The target was a DUF6984 domain-containing protein from Chitinophagaceae, or possibly one domain of it: MARPIKEEERALIAYLLTKVKDGQRYAIPDDVESLGEAGIQFTQKGEHAADLVEAEYTDSDGRAVFITLTANDAGALYELDLWKVDFSRLQSYPTPGEIRFEE

The starting binder was a nanobody: QVQLVETGGGLVQPGGSLRLSCTASGFIPGVRQMNWVRQAPGKGLEWLSSIIVKSGRTLYADSVKGRFTISRDNAKNTLYLQMNSLQPDDTAVYFCAKLALARRGGPRLYWGQGTQVTVSS

A model of the two together, with the target as the first chain:
Amino acid sequence: MARPIKEEERALIAYLLTKVKDGQRYAIPDDVESLGEAGIQFTQKGEHAADLVEAEYTDSDGRAVFITLTANDAGALYELDLWKVDFSRLQSYPTPGEIRFEE
Amino acid sequence: QVQLVETGGGLVQPGGSLRLSCTASGFIPGVRQMNWVRQAPGKGLEWLSSIIVKSGRTLYADSVKGRFTISRDNAKNTLYLQMNSLQPDDTAVYFCAKLALARRGGPRLYWGQGTQVTVSS
């Protein structure tokens, strides 16, 4: 079920794209579908083709939450996935300043 | 259909050790995180430990940190949990679980059927 993208989601995605080579070429849709509790399915078209960036943040309860932004085989944003390591519900959505990238 | 199978459970005295193994019957595409979880009698699931596949980073719940060690043998496609200093409160069914991102048409989480660990005098 499509819904308007939230301001906090757009900010996170825009920030993640600053870490992607030629990230400005990826359009962020104004309408998205939810993926699980906190993620986004940008389109049902195509299949996963690339992991653009992987990142993480620490939730307010101290547990790691992992983030993957992907593209499909047509070069469009595919999924934004957030997964909390201990399977519990997210307590807070990340701001750009809270994001860490794996080295 | 891919199956996860846990082995190595059993009865052990307090203070004892056990090593659990988890073997997959086939390849699971896109696995990002491998996990150990347990369920004590009458309680919900408790996350214990994870390996992040890309980085190899390990994470532990506070209740088991310093006593349990998660590890993996990629050649054998096997996940391990070394459990030391076991106490009665560690009595539970132990499950391995593998997380794949839901973009390949398969299940997001793959679970084993569990192996019983009982810590008793």

Numbering runs sequentially along each chain, not by an antibody scheme. Every structure and every effect on binding described here came from computation, not experiment.

The site lay across target strands and loops, mixing acidic residues (Asp51, Glu54, Glu56, Glu79, Asp81) with hydrophobic ones (Phe66, Trp83, Val85, Phe87). The nanobody met it with its three binding loops, CDR1 to CDR3, and framework residues Val37, Trp47 and Trp111. Each step altered the incumbent, the best design so far.

The first step combined S50M and I52S in CDR2 with A102K in CDR3. Ile52 had packed against the target's Phe66, while Ser50 and Ala102 grazed its Val85 and Glu79, respectively. Computed binding went down sharply, and the variant could not be placed reliably. Lost packing or crowding may have been responsible, but the changes could not be separated.

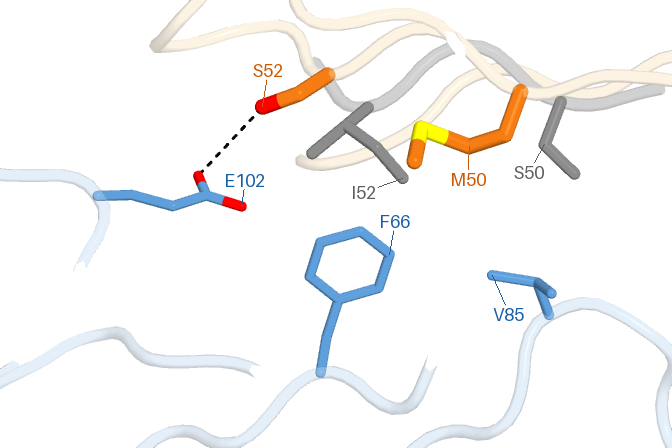
I52S and S50M near target Phe66, Val85 and Glu102, with old side chains gray, new ones orange and target residues blue. Only one of the repeated predictions is pictured each time, with dashes for its possible hydrogen bonds; some don't hold up in repeat predictions, and the text doesn't count them.

Next, L99R replaced a CDR3 leucine that rested on the target's Trp83. Predicted affinity was about the same, so the incumbent stayed. Arginine kept that contact and formed a salt bridge with target Asp81, a gain perhaps offset by the cost of accommodating its broad charged group.

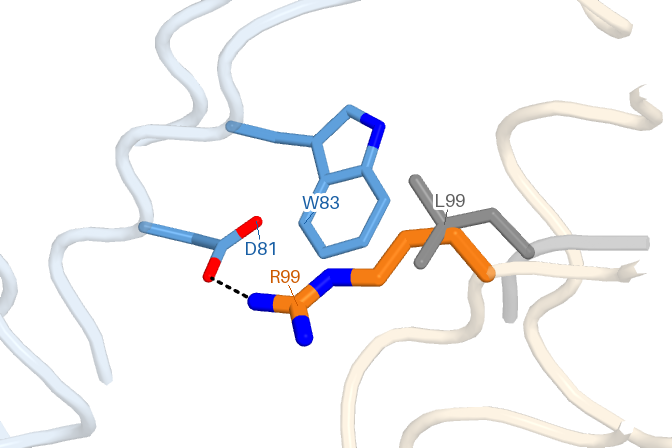
L99R beside target Asp81 and Trp83.

S55R lengthened a CDR2 residue that only brushed the target's Glu102. Computed binding held steady, and serine stayed. The arginine hydrogen-bonded to the backbone of target Glu103, but a bond to a probably mobile chain end may be worth little.

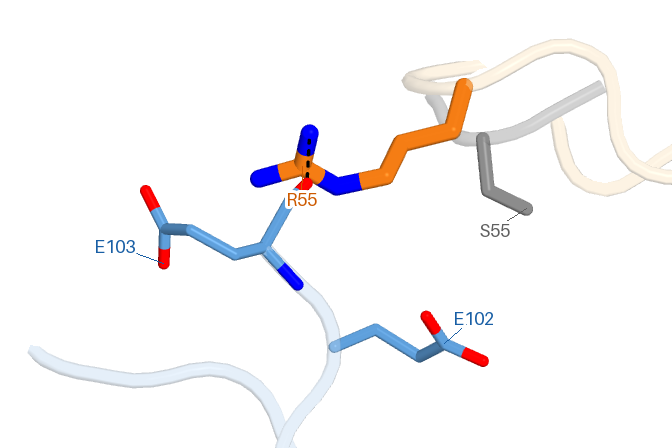
S55R with target Glu102 and Glu103.

In CDR1, R32Y replaced an arginine that formed a salt bridge with the target's Asp51. The variant was expected to be a far weaker binder. No dependable arrangement of the complex emerged, and the likely cause was the loss of positive charge beside an acidic patch.

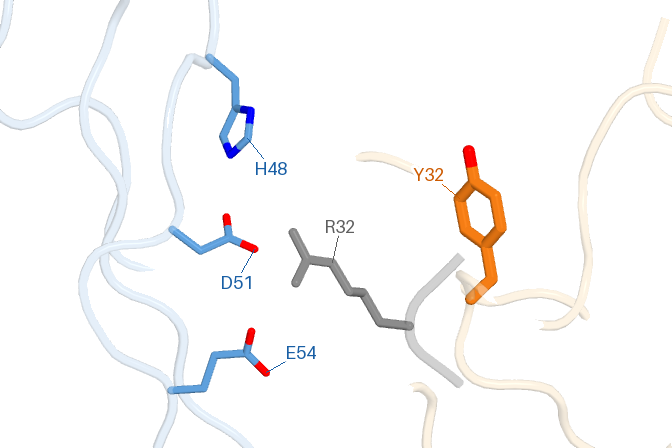
R32Y laid onto the earlier design's pose, near target His48, Asp51 and Glu54.

L109M exchanged a CDR3 leucine lying against the target's Trp83. Predicted affinity hardly moved, and the change was dropped. Methionine leaned on target Phe87 instead, which the binder's Val37 stopped touching, so hydrophobic contact seemed merely redistributed.

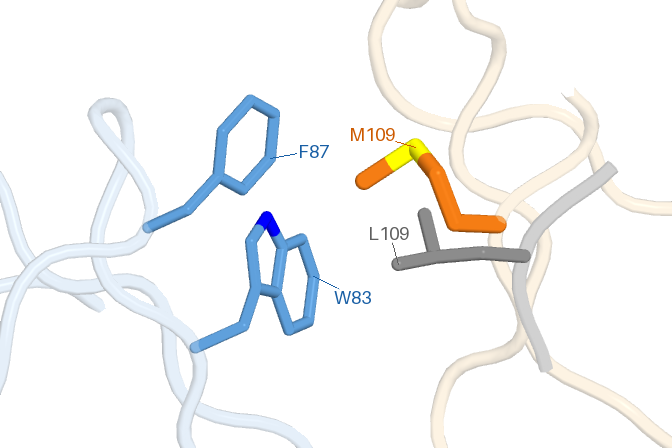
L109M with target Trp83 and Phe87.

R32G removed the side chain that paired with the target's Asp51. Computed binding fell steeply, and the binder's placement was again uncertain. Since bulky tyrosine and tiny glycine fared alike, the missing charge was a likelier cause than size.

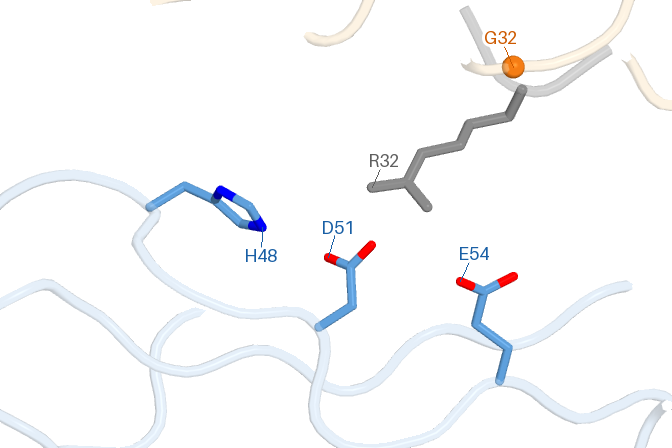
R32G superimposed on the earlier design's pose, with target His48, Asp51 and Glu54.

S50W put tryptophan where serine had lightly touched the target's Val85. Predicted affinity was far lower. There was no trustworthy model to inspect, but the large ring plausibly did not fit between the proteins.

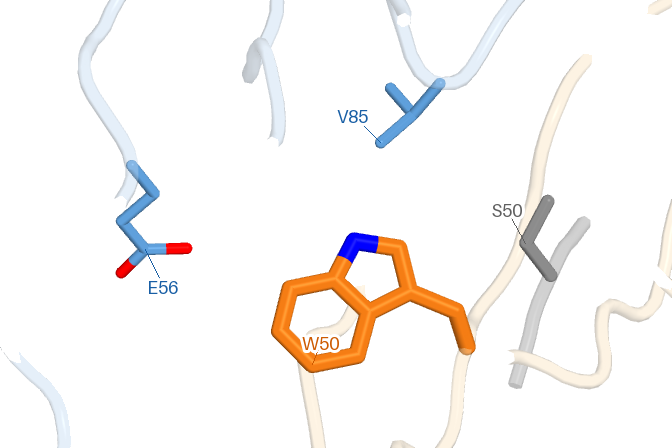
S50W near target Glu56 and Val85.

With the starting design still the incumbent, L99K replaced the leucine on the target's Trp83. Computed binding went up, and this variant became the incumbent. Lysine retained the packing and added a salt bridge to target Asp81. Arginine had made those contacts without benefit, so lysine's slimmer shape may have fitted better, although the contacts alone did not explain the difference.

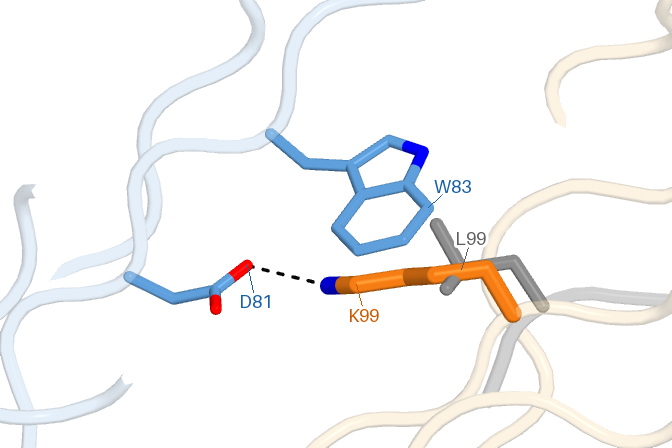
L99K beside target Asp81 and Trp83.

A97K changed a CDR3 alanine that sat against the target's Phe87. The result was expected to be a weaker binder. Lysine still reached Phe87, but the binder's Trp47 and Leu109 lost contact with that ring, suggesting that a long, charged side chain disturbed the hydrophobic cluster.

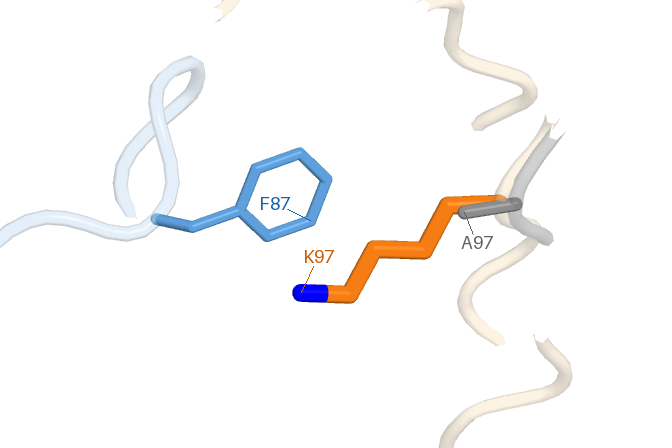
A97K next to target Phe87.

G30Y added a ring at a CDR1 position with no lasting target contact. Predicted affinity was lower. Tyrosine found no partner either, while contacts shifted elsewhere, including loss of the salt bridge from binder Arg108 to target Asp81. The effect was presumably indirect, perhaps through a loop shape that glycine allowed.

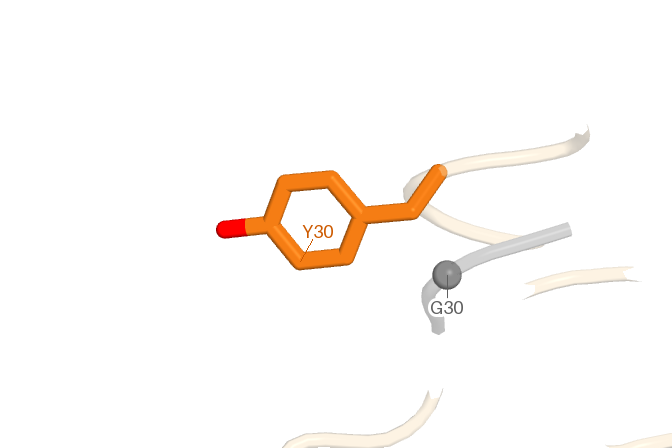
G30Y, with no target residue close enough to draw.

S50N modestly enlarged the serine at the edge of the target's Val85. Computed binding went down. Asparagine only skimmed target Phe66 and Val85, and the binder's Gln33 lost its hydrogen bond and packing with Val85. Together with the tryptophan and methionine variants, this suggested little spare room at position 50.

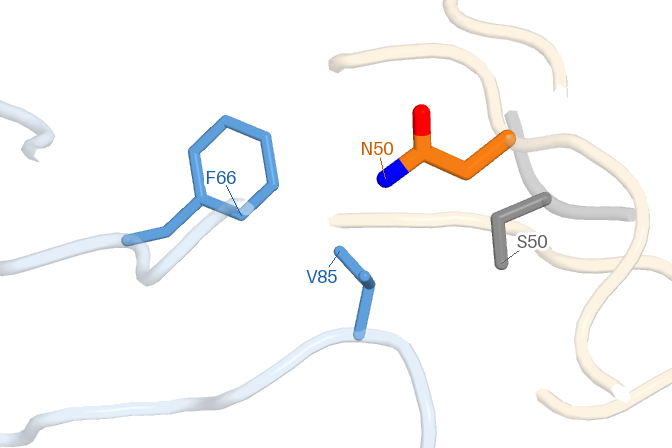
S50N near target Phe66 and Val85.

The next step joined N35Y and S55D with the reversion K99L. On the target, Phe87 had been touched by CDR1's Asn35, Glu102 faintly by Ser55, and Asp81 and Trp83 by Lys99. Predicted affinity dropped. Tyr35 kept the Phe87 contact and hydrogen-bonded to Trp83, Asp55 held no partner, and Leu99 could not pair with Asp81. Undoing the earlier gain probably contributed, though the other changes may have too.

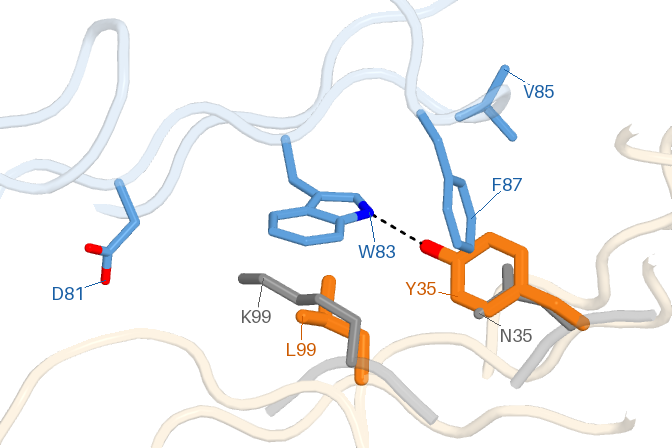
N35Y and K99L among target Asp81, Trp83, Val85 and Phe87.

R32K, made on the incumbent carrying L99K, exchanged the arginine paired with the target's Asp51. This design was expected to be a stronger binder and took over as incumbent. Lysine formed salt bridges with target Glu54 as well as Asp51. Unlike tyrosine and glycine it preserved the charge, and its compact tip apparently sat better between the acids.

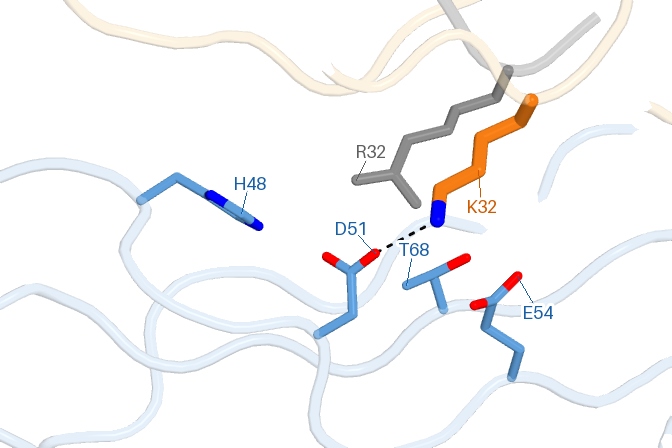
R32K with target His48, Asp51, Glu54 and Thr68.

R108V shortened a CDR3 arginine that by now lay on the target's Leu35, hydrogen-bonded to its Gln41 and paired with its Glu79. Computed binding was essentially unchanged, and arginine stayed. Valine made no persistent contact, while binder Arg103 found new interactions, including a salt bridge to target Glu47. Either these compensated or Arg108 had contributed little.

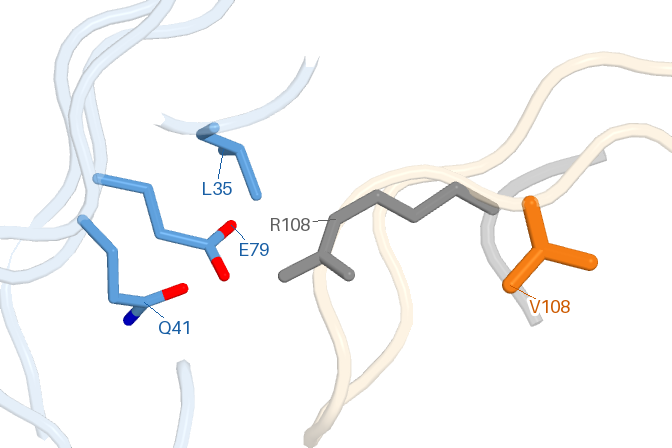
R108V near target Leu35, Gln41 and Glu79.

S55T, L101Y and R108K came together. Ser55 had grazed target Glu102, CDR3's Leu101 had rested on target Thr68 and Asp81, and Arg108 had met target Leu35, Gln41 and Glu79. Predicted affinity was lower. Thr55 settled against Glu102, and Tyr101 hydrogen-bonded to Thr68 and Asp81, but Lys108 disengaged and binder Trp47 lost its bond to the target's Val85 backbone. No single change could be blamed, though the new hydrogen bonds may not have repaid the cost of displacing water.

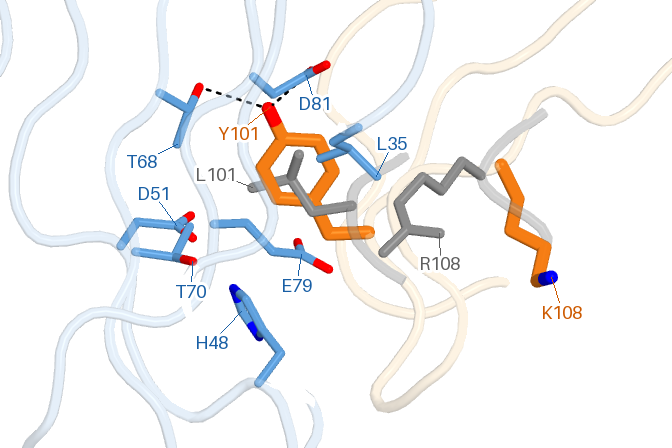
L101Y and R108K with target residues including Leu35, Thr68, Thr70, Glu79 and Asp81.

Another step combined Q33W and M34E in CDR1 with A102L. Gln33 had touched the target's Val85 and hydrogen-bonded to its backbone, Met34 had no stable target contact, and Ala102 just reached target His48. Computed binding rose, and all three changes entered the incumbent. Trp33 lay against target Phe66 and Trp83, while Leu102 nestled among target Leu35, Gln41, Tyr78 and Glu79, its backbone hydrogen-bonding to Glu79. Glu34 stayed out of contact. Added hydrophobic packing was the likely benefit, but no change was tested alone.

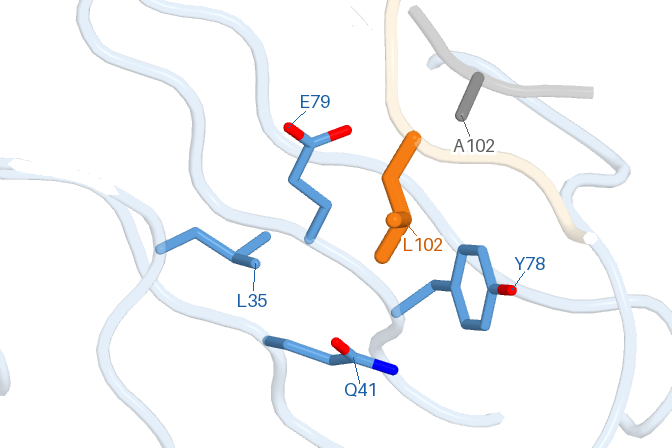
A102L among target Leu35, Gln41, Tyr78 and Glu79.

W33M, N35Y and K99V then altered the tryptophan on target Phe66 and Trp83, the asparagine on target Phe87, and the lysine on target Asp81 and Trp83. A much weaker binder was predicted, so the incumbent stood. Met33 kept only Phe66, and Val99 lost the salt bridge. Tyr35 reached Trp83, Val85 and Phe87, but binder Trp47 and Ala97 came away from Phe87. Lost charge, a lost ring and crowding could each have contributed.

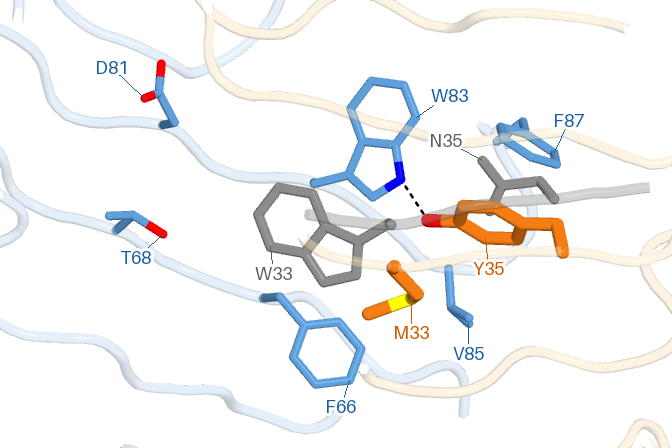
N35Y and W33M with target Phe66, Thr68, Asp81, Trp83, Val85 and Phe87.

The best design overall carried R32K, Q33W, M34E, L99K and A102L. Its predicted affinity was far higher than the starting design's, and its interface was modelled with confidence.

Its sequence was: QVQLVETGGGLVQPGGSLRLSCTASGFIPGVKWENWVRQAPGKGLEWLSSIIVKSGRTLYADSVKGRFTISRDNAKNTLYLQMNSLQPDDTAVYFCAKKALLRRGGPRLYWGQGTQVTVSS

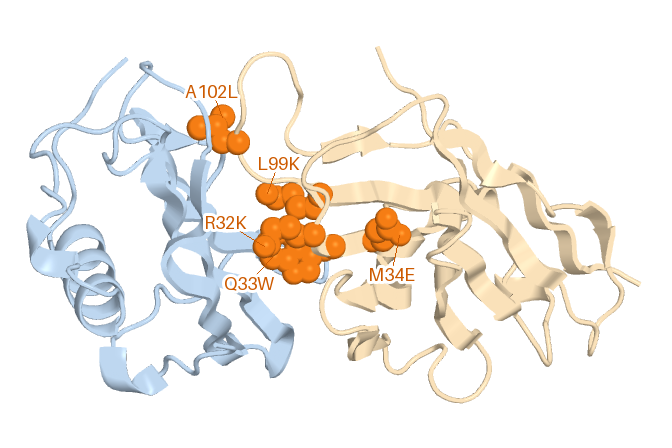
The final complex, with the target pale blue, the binder pale orange and side chains that differ from the start as orange spheres.

The predictions favored well-placed positive charges around a hydrophobic center. The clearest evidence was for lysine at binder position 32, facing target Asp51 and Glu54, and at 99, lying along target Trp83 to reach Asp81. Arginine did less well at both. Binder Trp33, on target Phe66 and Trp83, and binder Leu102, beside target Leu35 and Tyr78, were favored as part of a group. The binder's Asn35, Val37, Trp47, Ala97, Leu109 and Trp111 surrounded target Phe87, and its Ile52 and Leu59 covered target Phe66. Its Lys54 and Arg57 paired with target Glu54 and Glu56 but were never varied.

The predictions argued against removing the charge at binder position 32, enlarging Ser50, and putting lysine at 97 or tyrosine at 30. Tyrosine at 35 or 101 appeared only in unfavorable combinations, so it remained suspect but unproven. Positions 55, 108 and 109 each tolerated a substitution without computed gain, so the fit and location of a contact seemed to matter more than its mere presence.